# Reading a minibinder's interface with an SRPBCC protein

The target is an SRPBCC domain-containing protein from a Gammaproteobacteria bacterium. Its site spans strands, loops and a helix, mixing aromatic and aliphatic side chains with several acidic ones.

Target sequence: MEFFASLTSRATEQDLQKQLQIKTLVQFCGSIYEVVSCAGDRGEISMLWGLFEVRRESIRGGVRFSLPGCLNAVTWTVTISPDDSLGEVTVHCTINRRQHDADFIESLEDFIQDWRKGLTERLQPAKVRALKNP

Starting minibinder, 83 residues: NEEEEENEEIFSEILSMHILLAKYLRHRNPEAFRELMRAMKDFAEEYAASAGAPPEVRREILLEFKELMESLLRKYMGEEALQ

Structure prediction before any mutation:
């Protein structure tokens, strides 16, 4: 099962990889409540679904975060398409199950939208106004 | 496996109660919120550690924590929250 949200941004792949760290997760997602501990690309976070170990990886186009101890195997990426001349940032979340609990599905929708909102507000540079250029 | 599917359903019920309590308590009662987050962590660790146990043993872990979550729902959000 997978979920998507997108926004327009002037941010580059390097901007995503620099700004999106375990220590900054609270700044970018309202569903992430606290970074309990952090050592480089691994840490522990308190979030909507509970307390989890979190792993971070640099990937082509941006970053990947995963919850290796999560029974639903929640994983999400924040990436910019290299072929997109307008600069579109995509948040893509996946789980390993086709769970039908409506409250959990809603929480995944909320999570992805909290990421979109946080990226819109905090990711630098903001390129949204460039799309108005006649 | 039907027994594993039943355990997954109980886990989903626990997660739904956790999501509801977490949203309710986060700004209303920070102390209760921290207790909830710790309880959920301890449960998740215990349940993961039981991965090699028979499904009925794992179900006992789930049912015990479900009962705790129902008591927390009743305590903080009232009896109607259990409907």
């Amino acid at each position: 099962m997978e979920f998507f949200a997108s926004l327009t941004s002037r941010a580059t792949e390097q901007d995503l990889q620099k700004q999106l760290q375990i220590k900054t997760l609270v700044q970018f997602c309202g569903s992430i409540y606290e970074v309990v501990s952090c050592a480089g690309d691994r840490g522990e976070i308190s979030m909507l679904w509970g307390l989890f170990e979190v792993r971070r990886e640099s990937i082509r186009g941006g970053v990947r975060f995963s919850l290796p101890g999560c029974l639903n195997a929640v994983t999400w990426t924040v990436t910019i398409s290299p072929d997109d001349s307008l600069g579109e940032v995509t948040v893509h979340c996946t789980i390993n199950r086709r769970q039908h609990d409506a409250d959990f599905i809603e929480s995944l929708e909320d999570f992805i939208q909290d990421w979109r909102k946080g990226l819109t507000e905090r990711l630098q540079p903001a390129k949204v106004r460039a799309l108005k250029n006649p | 496996n039907e027994e594993e599917e039943e355990n997954e359903e109980i886990f989903s019920e626990i997660l739904s109660m956790h999501i509801l309590l977490a949203k309710y308590l986060r700004h209303r009662n920070p102390e209760a919120f921290r207790e909830l987050m710790r309880a959920m962590k301890d449960f998740a660790e215990e349940y993961a550690a039981s991965a090699g146990a028979p499904p009925e043993v794992r179900r006992e872990i789930l049912l015990e924590f479900k009962e705790l979550m129902e008591s927390l729902l009743r305590k903080y959000m009232g009896e109607e929250a259990l409907q």

Every structure and binding outcome here is computed, not measured. Each step makes two mutations in the template, meaning the best binder so far. We begin with the starting design, whose first two helices face the target.

## 1. Phe11Val and Met37Leu

Phe11, in helix 1, rests on target Leu71; Met37, in helix 2, lies against target Tyr33 and Gly50. Is this variant predicted to bind worse than the template?

Yes, worse. No reliable pose emerges, though shorter side chains may fail to reach those surfaces.

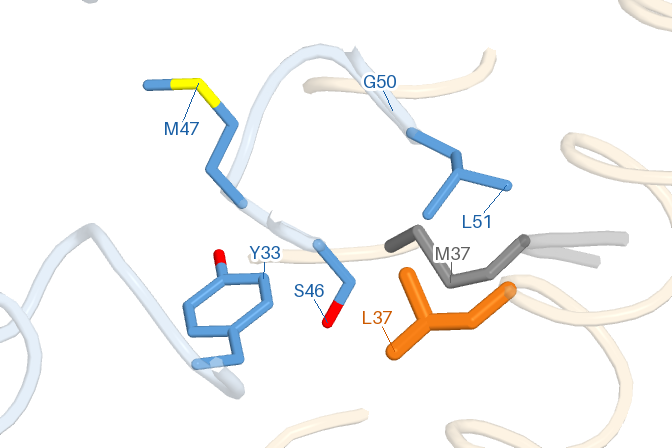
Met37Leu near target Tyr33 and Gly50, with the old side chain gray, the new one orange and target residues blue. Throughout, dashed lines are the polar contacts of just the one model drawn; the description keeps to bonds found in a majority of the models.

## 2. Lys23Leu and Lys41Gly

Lys23, in helix 1, forms a salt bridge with target Asp110. Lys41, in helix 2, pairs with target Glu44 and touches target Leu51. Assume both are replaced: is binding predicted to drop?

Yes, sharply, and the binder's placement becomes uncertain. Lost charge pairing could be responsible, as could glycine loosening the helix.

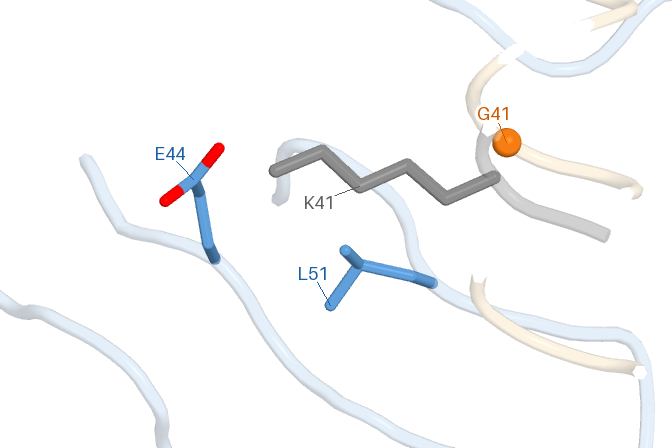
Lys41Gly beside target Glu44 and Leu51.

## 3. Glu8Lys and Ser12Lys

Early in helix 1, Glu8 grazes target Arg97 and Ser12 grazes target Asp101. Tighter or looser binding with two lysines?

Much looser, in the prediction. Without a dependable pose, repulsion from target Arg97 is only a guess.

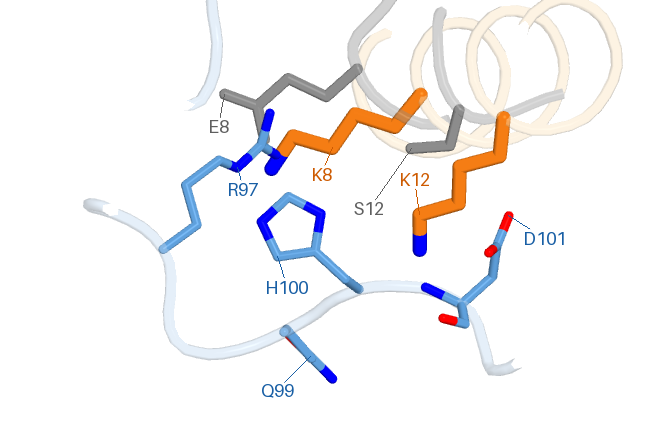
Glu8Lys and Ser12Lys near target Arg97 and Asp101.

## 4. Arg34His and Met37Trp

In helix 2, Arg34 has no lasting contact, while Met37 meets target Tyr33 and Gly50. Is this variant worth synthesizing for tighter binding?

No, it is predicted to bind far worse. Its contacts are unresolved; tryptophan may be too bulky for methionine's place.

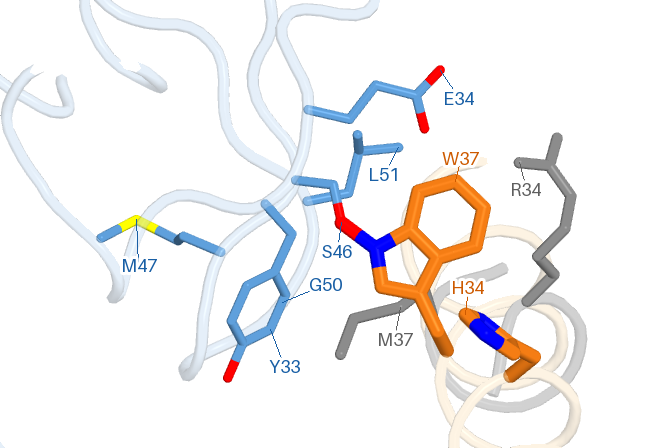
Arg34His and Met37Trp near target Tyr33, Glu34 and Gly50.

## 5. Ala22Met and Arg26Lys

In helix 1, Ala22 brushes target Tyr33 and Leu48. Arg26 leans on that tyrosine and hydrogen-bonds to the backbone of target Gly30. Would this variant bind better or worse?

Far worse, by prediction, with no trustworthy pose. Methionine might crowd the interface, or lysine might poorly replace arginine's flat, hydrogen-bonding tip.

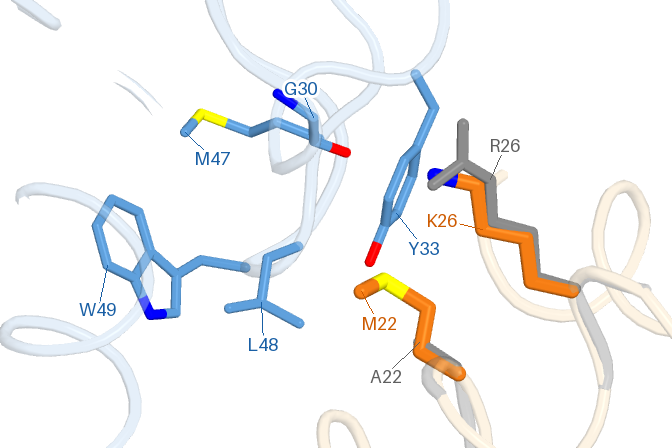
Ala22Met and Arg26Lys, laid onto the template's pose, near target Gly30, Tyr33 and Leu48.

## 6. Glu8Arg and His18Leu

Glu8 skims target Arg97. His18, midway along helix 1, sits against target Trp49 and Gly50 and hydrogen-bonds to the target backbone at Leu48 and Gly50. Is this variant expected to bind worse?

Yes, much worse. The pose is unclear, but an unfavorable positive charge and the loss of a flat ring are both plausible causes.

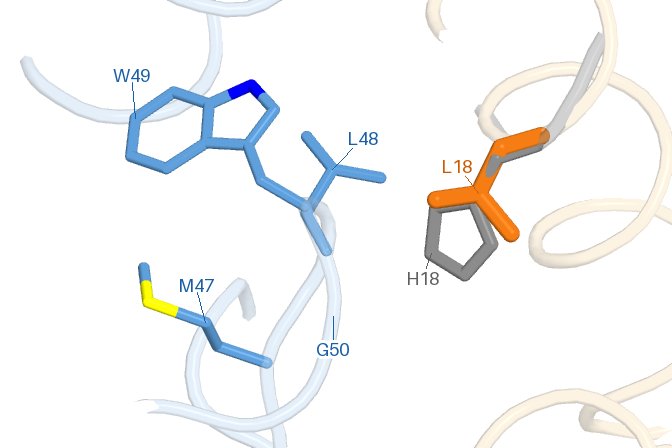
His18Leu, laid onto the template's pose, beside target Leu48, Trp49 and Gly50.

## 7. Ile19Val and Lys23Ile

Ile19, in helix 1, contacts target Trp49, and Lys23 pairs with target Asp110. Suppose both change: does predicted binding drop?

Yes, steeply, and the binder cannot be placed reliably. Both variants lacking Lys23 fare badly, suggesting its charge helps, though neither isolates it.

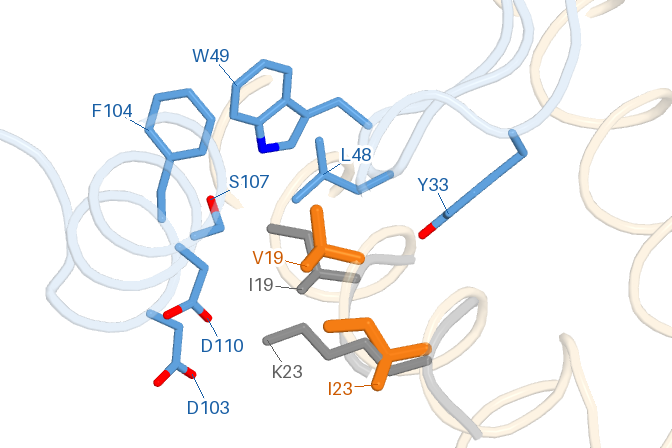
Ile19Val and Lys23Ile near target Trp49 and Asp110.

## 8. Phe11Tyr and Arg34Tyr

Phe11 lies on target Leu71, while Arg34 has no regular partner. Tighter or looser with two tyrosines?

Looser, the prediction says. There are no dependable contacts to explain it or tell us which tyrosine matters.

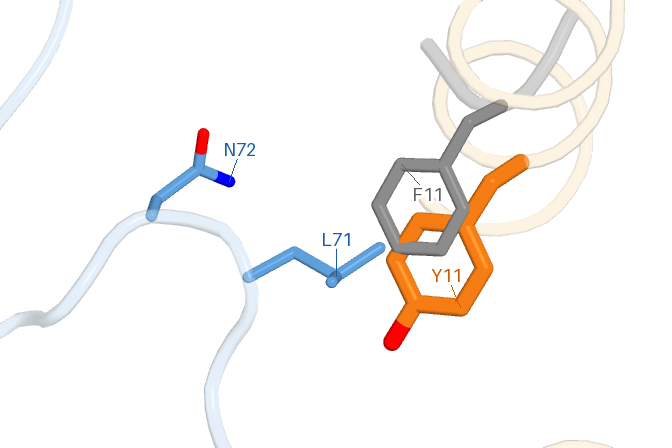
Phe11Tyr beside target Leu71 and Asn72.

## 9. Ser12Gly and His18Phe

Ser12 just reaches target Asp101, and His18 hydrogen-bonds to the target backbone on either side of Trp49. Is this pair worth making for tighter binding?

Probably not; predicted binding is about unchanged, and the template stays. Gly12 has no steady contact, and Phe18 covers target Trp49 and Gly50 without the hydrogen bonds. Binder Arg26 also loses its hydrogen bond, and binder Lys41 its salt bridge. Set beside step 6, this suggests a ring at 18 may matter more than its polarity.

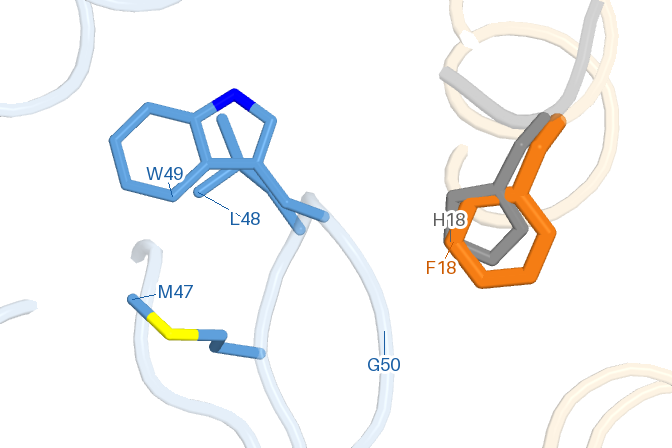
His18Phe beside target Trp49 and Gly50.

## 10. Ser12Gly and Ala44Arg

Ser12 grazes target Asp101; Ala44, in helix 2, makes no lasting contact. Would this variant bind better or worse?

Better, as predicted here, and it becomes the template. Arg44 lies against target Phe52 and hydrogen-bonds to the backbone of target Leu51, while Gly12 skims target Arg97 and Asp101. Binder His18 gains a bond to the backbone of target Trp49, though binder Leu15 leaves that residue and binder Arg26 loses its hydrogen bond. Arginine's reach to the target strand is the likeliest benefit, but glycine may contribute.

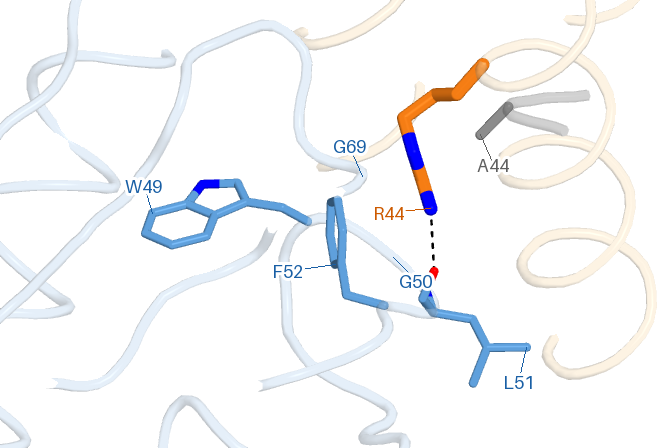
Ala44Arg beside target Leu51 and Phe52.

## 11. Gly12His and Arg26Leu

Gly12 sits at the fringe of target Arg97 and Asp101, and Arg26 rests on target Tyr33. Is this variant predicted to bind worse than the new template?

Yes, far worse. Yet His12 meets target Asp101 and Phe104, Leu26 still touches the tyrosine, and binder Glu8 gains a salt bridge to target Arg97. Binder Ser16 and His18, however, lose hydrogen bonds to target Asp101 and Trp49, respectively. Bulk at 12 may shift the helix, so added contacts need not mean a better fit.

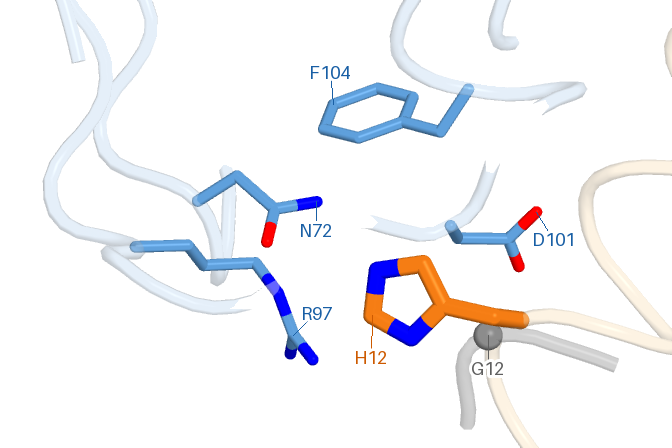
Gly12His near target Arg97, Asp101 and Phe104.

## 12. Phe11Trp and Arg44Tyr

Phe11 touches target Leu71; Arg44 engages target Phe52 and the backbone of target Leu51. Assume both mutations are introduced: is binding predicted to fall?

Yes, it falls. Trp11 keeps its partner, while Tyr44 contacts target Phe52 and Leu71 and bonds to the backbone of target Trp49 instead. These contacts do not readily explain the loss; arginine's charge or original hydrogen bond may matter.

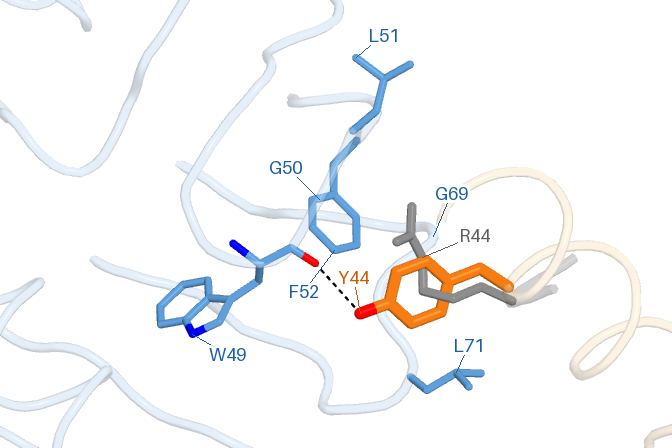
Arg44Tyr near target Trp49, Phe52 and Leu71.

## 13. Ile19Met and Leu73Val

Ile19 sits on target Trp49, while Leu73, in helix 3, has no steady target contact. Tighter or looser?

Tighter, in the prediction, and both mutations enter the template. Met19 keeps target Trp49 and extends to target Asp103 and Ser107, and binder Leu15 regains the tryptophan. Val73 stays out of contact, so methionine's flexible length probably helps, although an effect through the binder's fold remains possible.

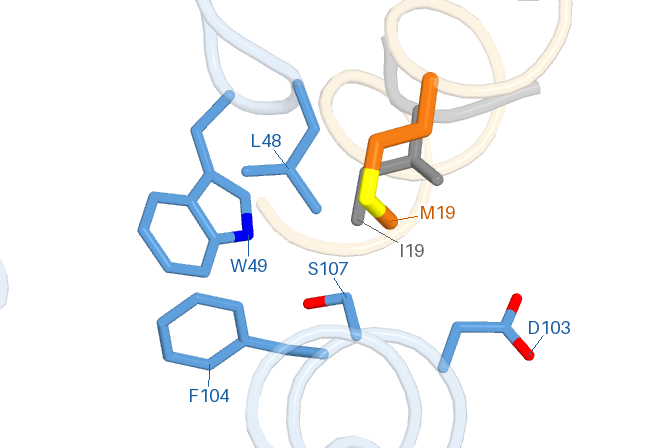
Ile19Met beside target Trp49, Asp103 and Ser107.

## 14. Leu15Glu and Arg34Glu

Leu15, in helix 1, nestles against target Trp49 and Phe104; binder Arg34 now brushes target Glu34. Is this variant worth synthesizing?

No, its predicted binding is far weaker. Glu15 trades aromatic packing for a hydrogen bond to target Asn72, and the binder's new Glu34 faces the target's Glu34. Binder Arg44 switches its backbone bond from target Leu51 to Trp49. A charge on a hydrophobic patch and repulsion between acids probably both hurt.

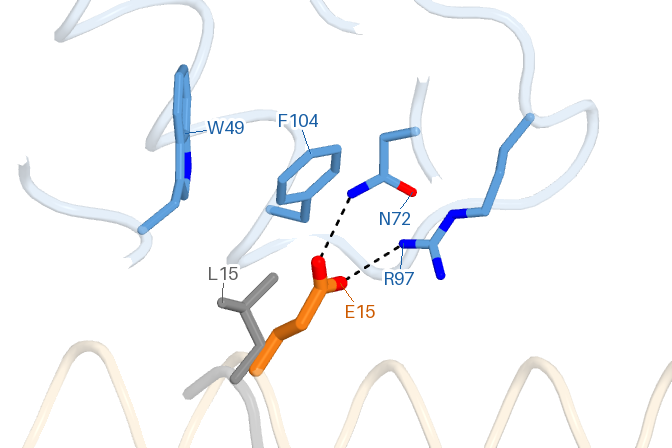
Leu15Glu near target Trp49, Asn72 and Phe104.

## 15. Glu9Asp and Ala22Phe

In helix 1, Glu9 only just reaches target Gln99, as Ala22 does target Tyr33. Would this pair bind better or worse?

Much worse, by prediction. No settled pose shows why, but a rigid ring may not fit at 22.

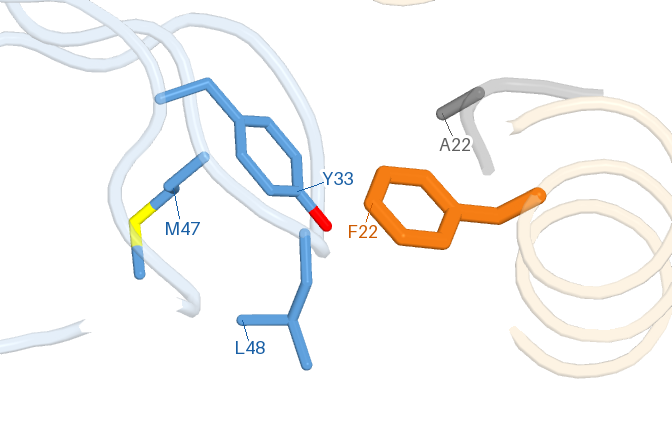
Ala22Phe near target Tyr33, Met47 and Leu48.

## 16. Phe11Tyr and Arg34His

Phe11 rests on target Leu71, and binder Arg34 grazes target Glu34. Is this variant worse at binding than the template?

No, it is predicted to be better, and it becomes the template. Tyr11 retains target Leu71, which binder Arg44 now also touches, and His34 hydrogen-bonds to target Glu34. That bond may help, though neither mutation is isolated. Each appeared in a losing pair, in steps 4 and 8, so partner mutations and background evidently matter.

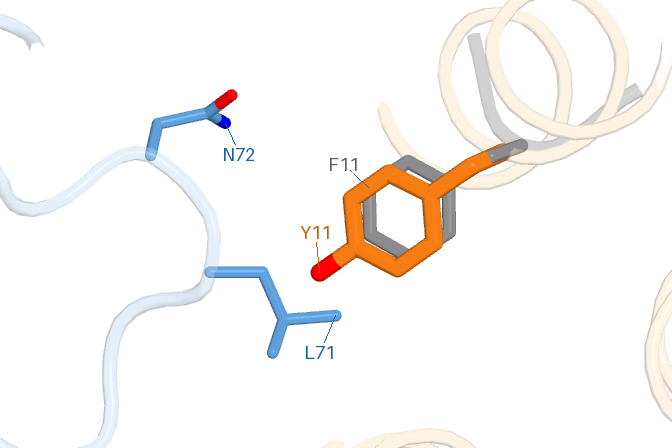
Phe11Tyr near target Leu71 and Asn72.

## 17. Glu9Arg and Tyr76His

Neither Glu9 nor Tyr76, in helix 3, holds a target contact in this template. Suppose we change both: does predicted binding drop?

No, it stays about level, and we keep the template. Neither replacement engages the target, which probably explains why even a charge reversal is tolerated.

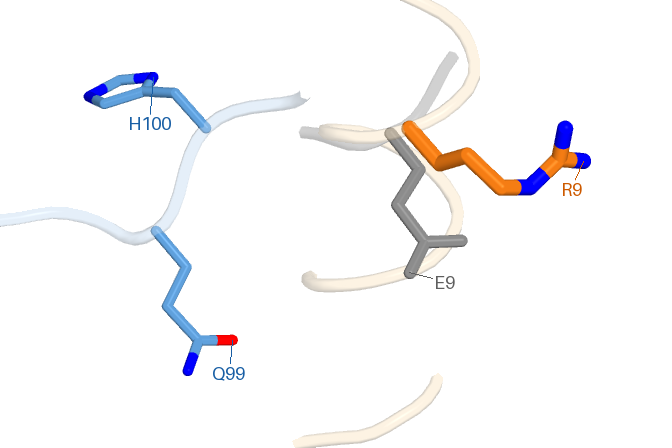
Glu9Arg near target Gln99 and His100.

## 18. Glu13Gln and Pro30Gln

Glu13, in helix 1, skims target Asp101; Pro30, in helix 2, has no lasting contact. Tighter or looser with two glutamines?

Neither, really, in the prediction, so the template stands. Neither glutamine finds a target partner, suggesting both positions are peripheral.

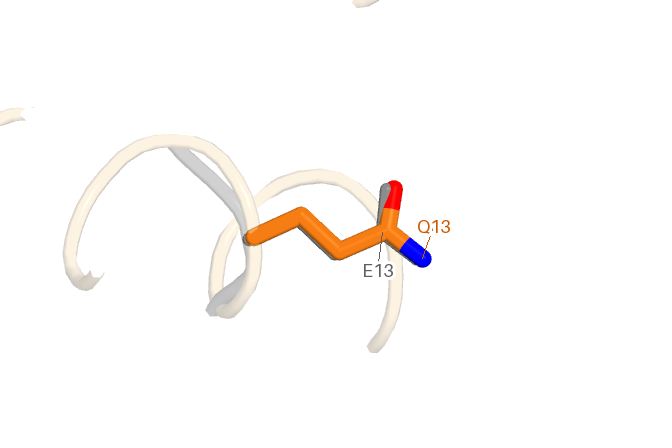
Glu13Gln, with no target residue close enough to be drawn.

## 19. Ala22Ile and Ala53Glu

Ala22 now lacks a steady target contact, as does Ala53, in a loop. Is this variant worth making for tighter binding?

Probably not; predicted binding is about the same, and the template is retained. Ile22 meets target Tyr33, binder Glu8 meets target Arg97, and Glu53 stays free. Binder His18 loses its bonds to the target backbone at Leu48 and Gly50, and its packing against target Trp49. Gains and losses may cancel.

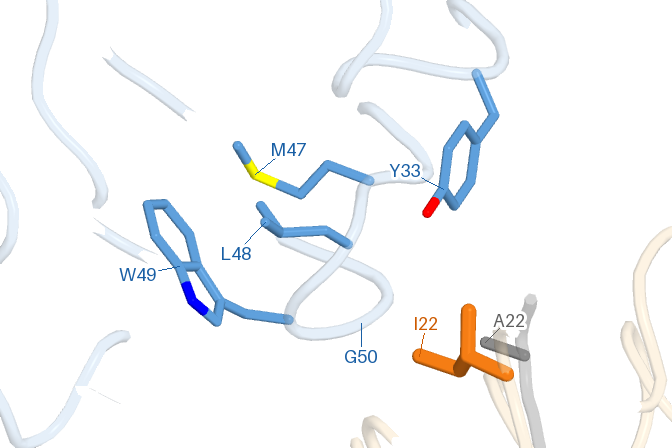
Ala22Ile near target Tyr33, Leu48 and Trp49.

## What the target wants

The best design comes from step 16 and is predicted to bind far better than the start, with a confidently modelled interface. It carries Phe11Tyr, Ser12Gly, Ile19Met, Arg34His, Ala44Arg and Leu73Val.

Final sequence: NEEEEENEEIYGEILSMHMLLAKYLRHRNPEAFHELMRAMKDFREEYAASAGAPPEVRREILLEFKELMESLVRKYMGEEALQ

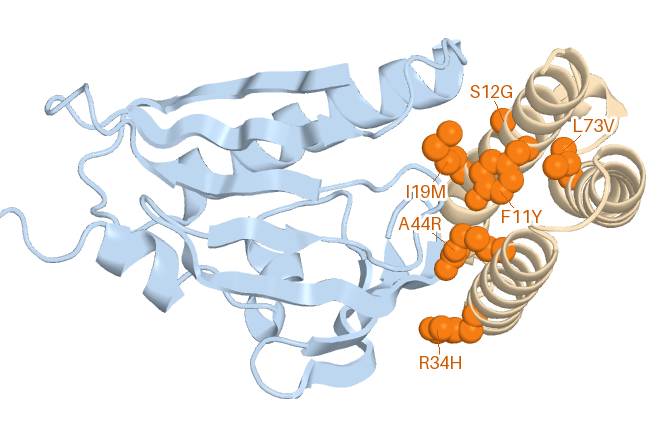
The final complex, with the target pale blue, the binder pale orange and side chains that differ from the start as orange spheres.

The predictions favor a hydrophobic center: binder Leu15 against target Trp49 and Phe104, with a flexible Met19 alongside. They favor a flat ring at binder position 18, where histidine also bonds to the target backbone. On the flanks, binder Tyr11 and Tyr47 cover target Leu71, while binder Arg26, Phe33 and Met37 gather around target Tyr33.

Around this packing, they favor complementary polar groups. Binder Arg44 reaches the target backbone at Leu51 and Gly69, and binder Ser16, His34 and Lys41 pair with target Asp103, Glu34 and Glu44, respectively. Binder Lys23 also looks worth keeping, although its starting salt bridge is not among the final contacts.

Because mutations come in pairs, the cautions are inferences. In the binder, the predictions disfavor acids at 15 and 34, positive charge at 8, large side chains at 12, methionine or phenylalanine at 22, and the replacements tried for Arg26, Met37 and Lys41.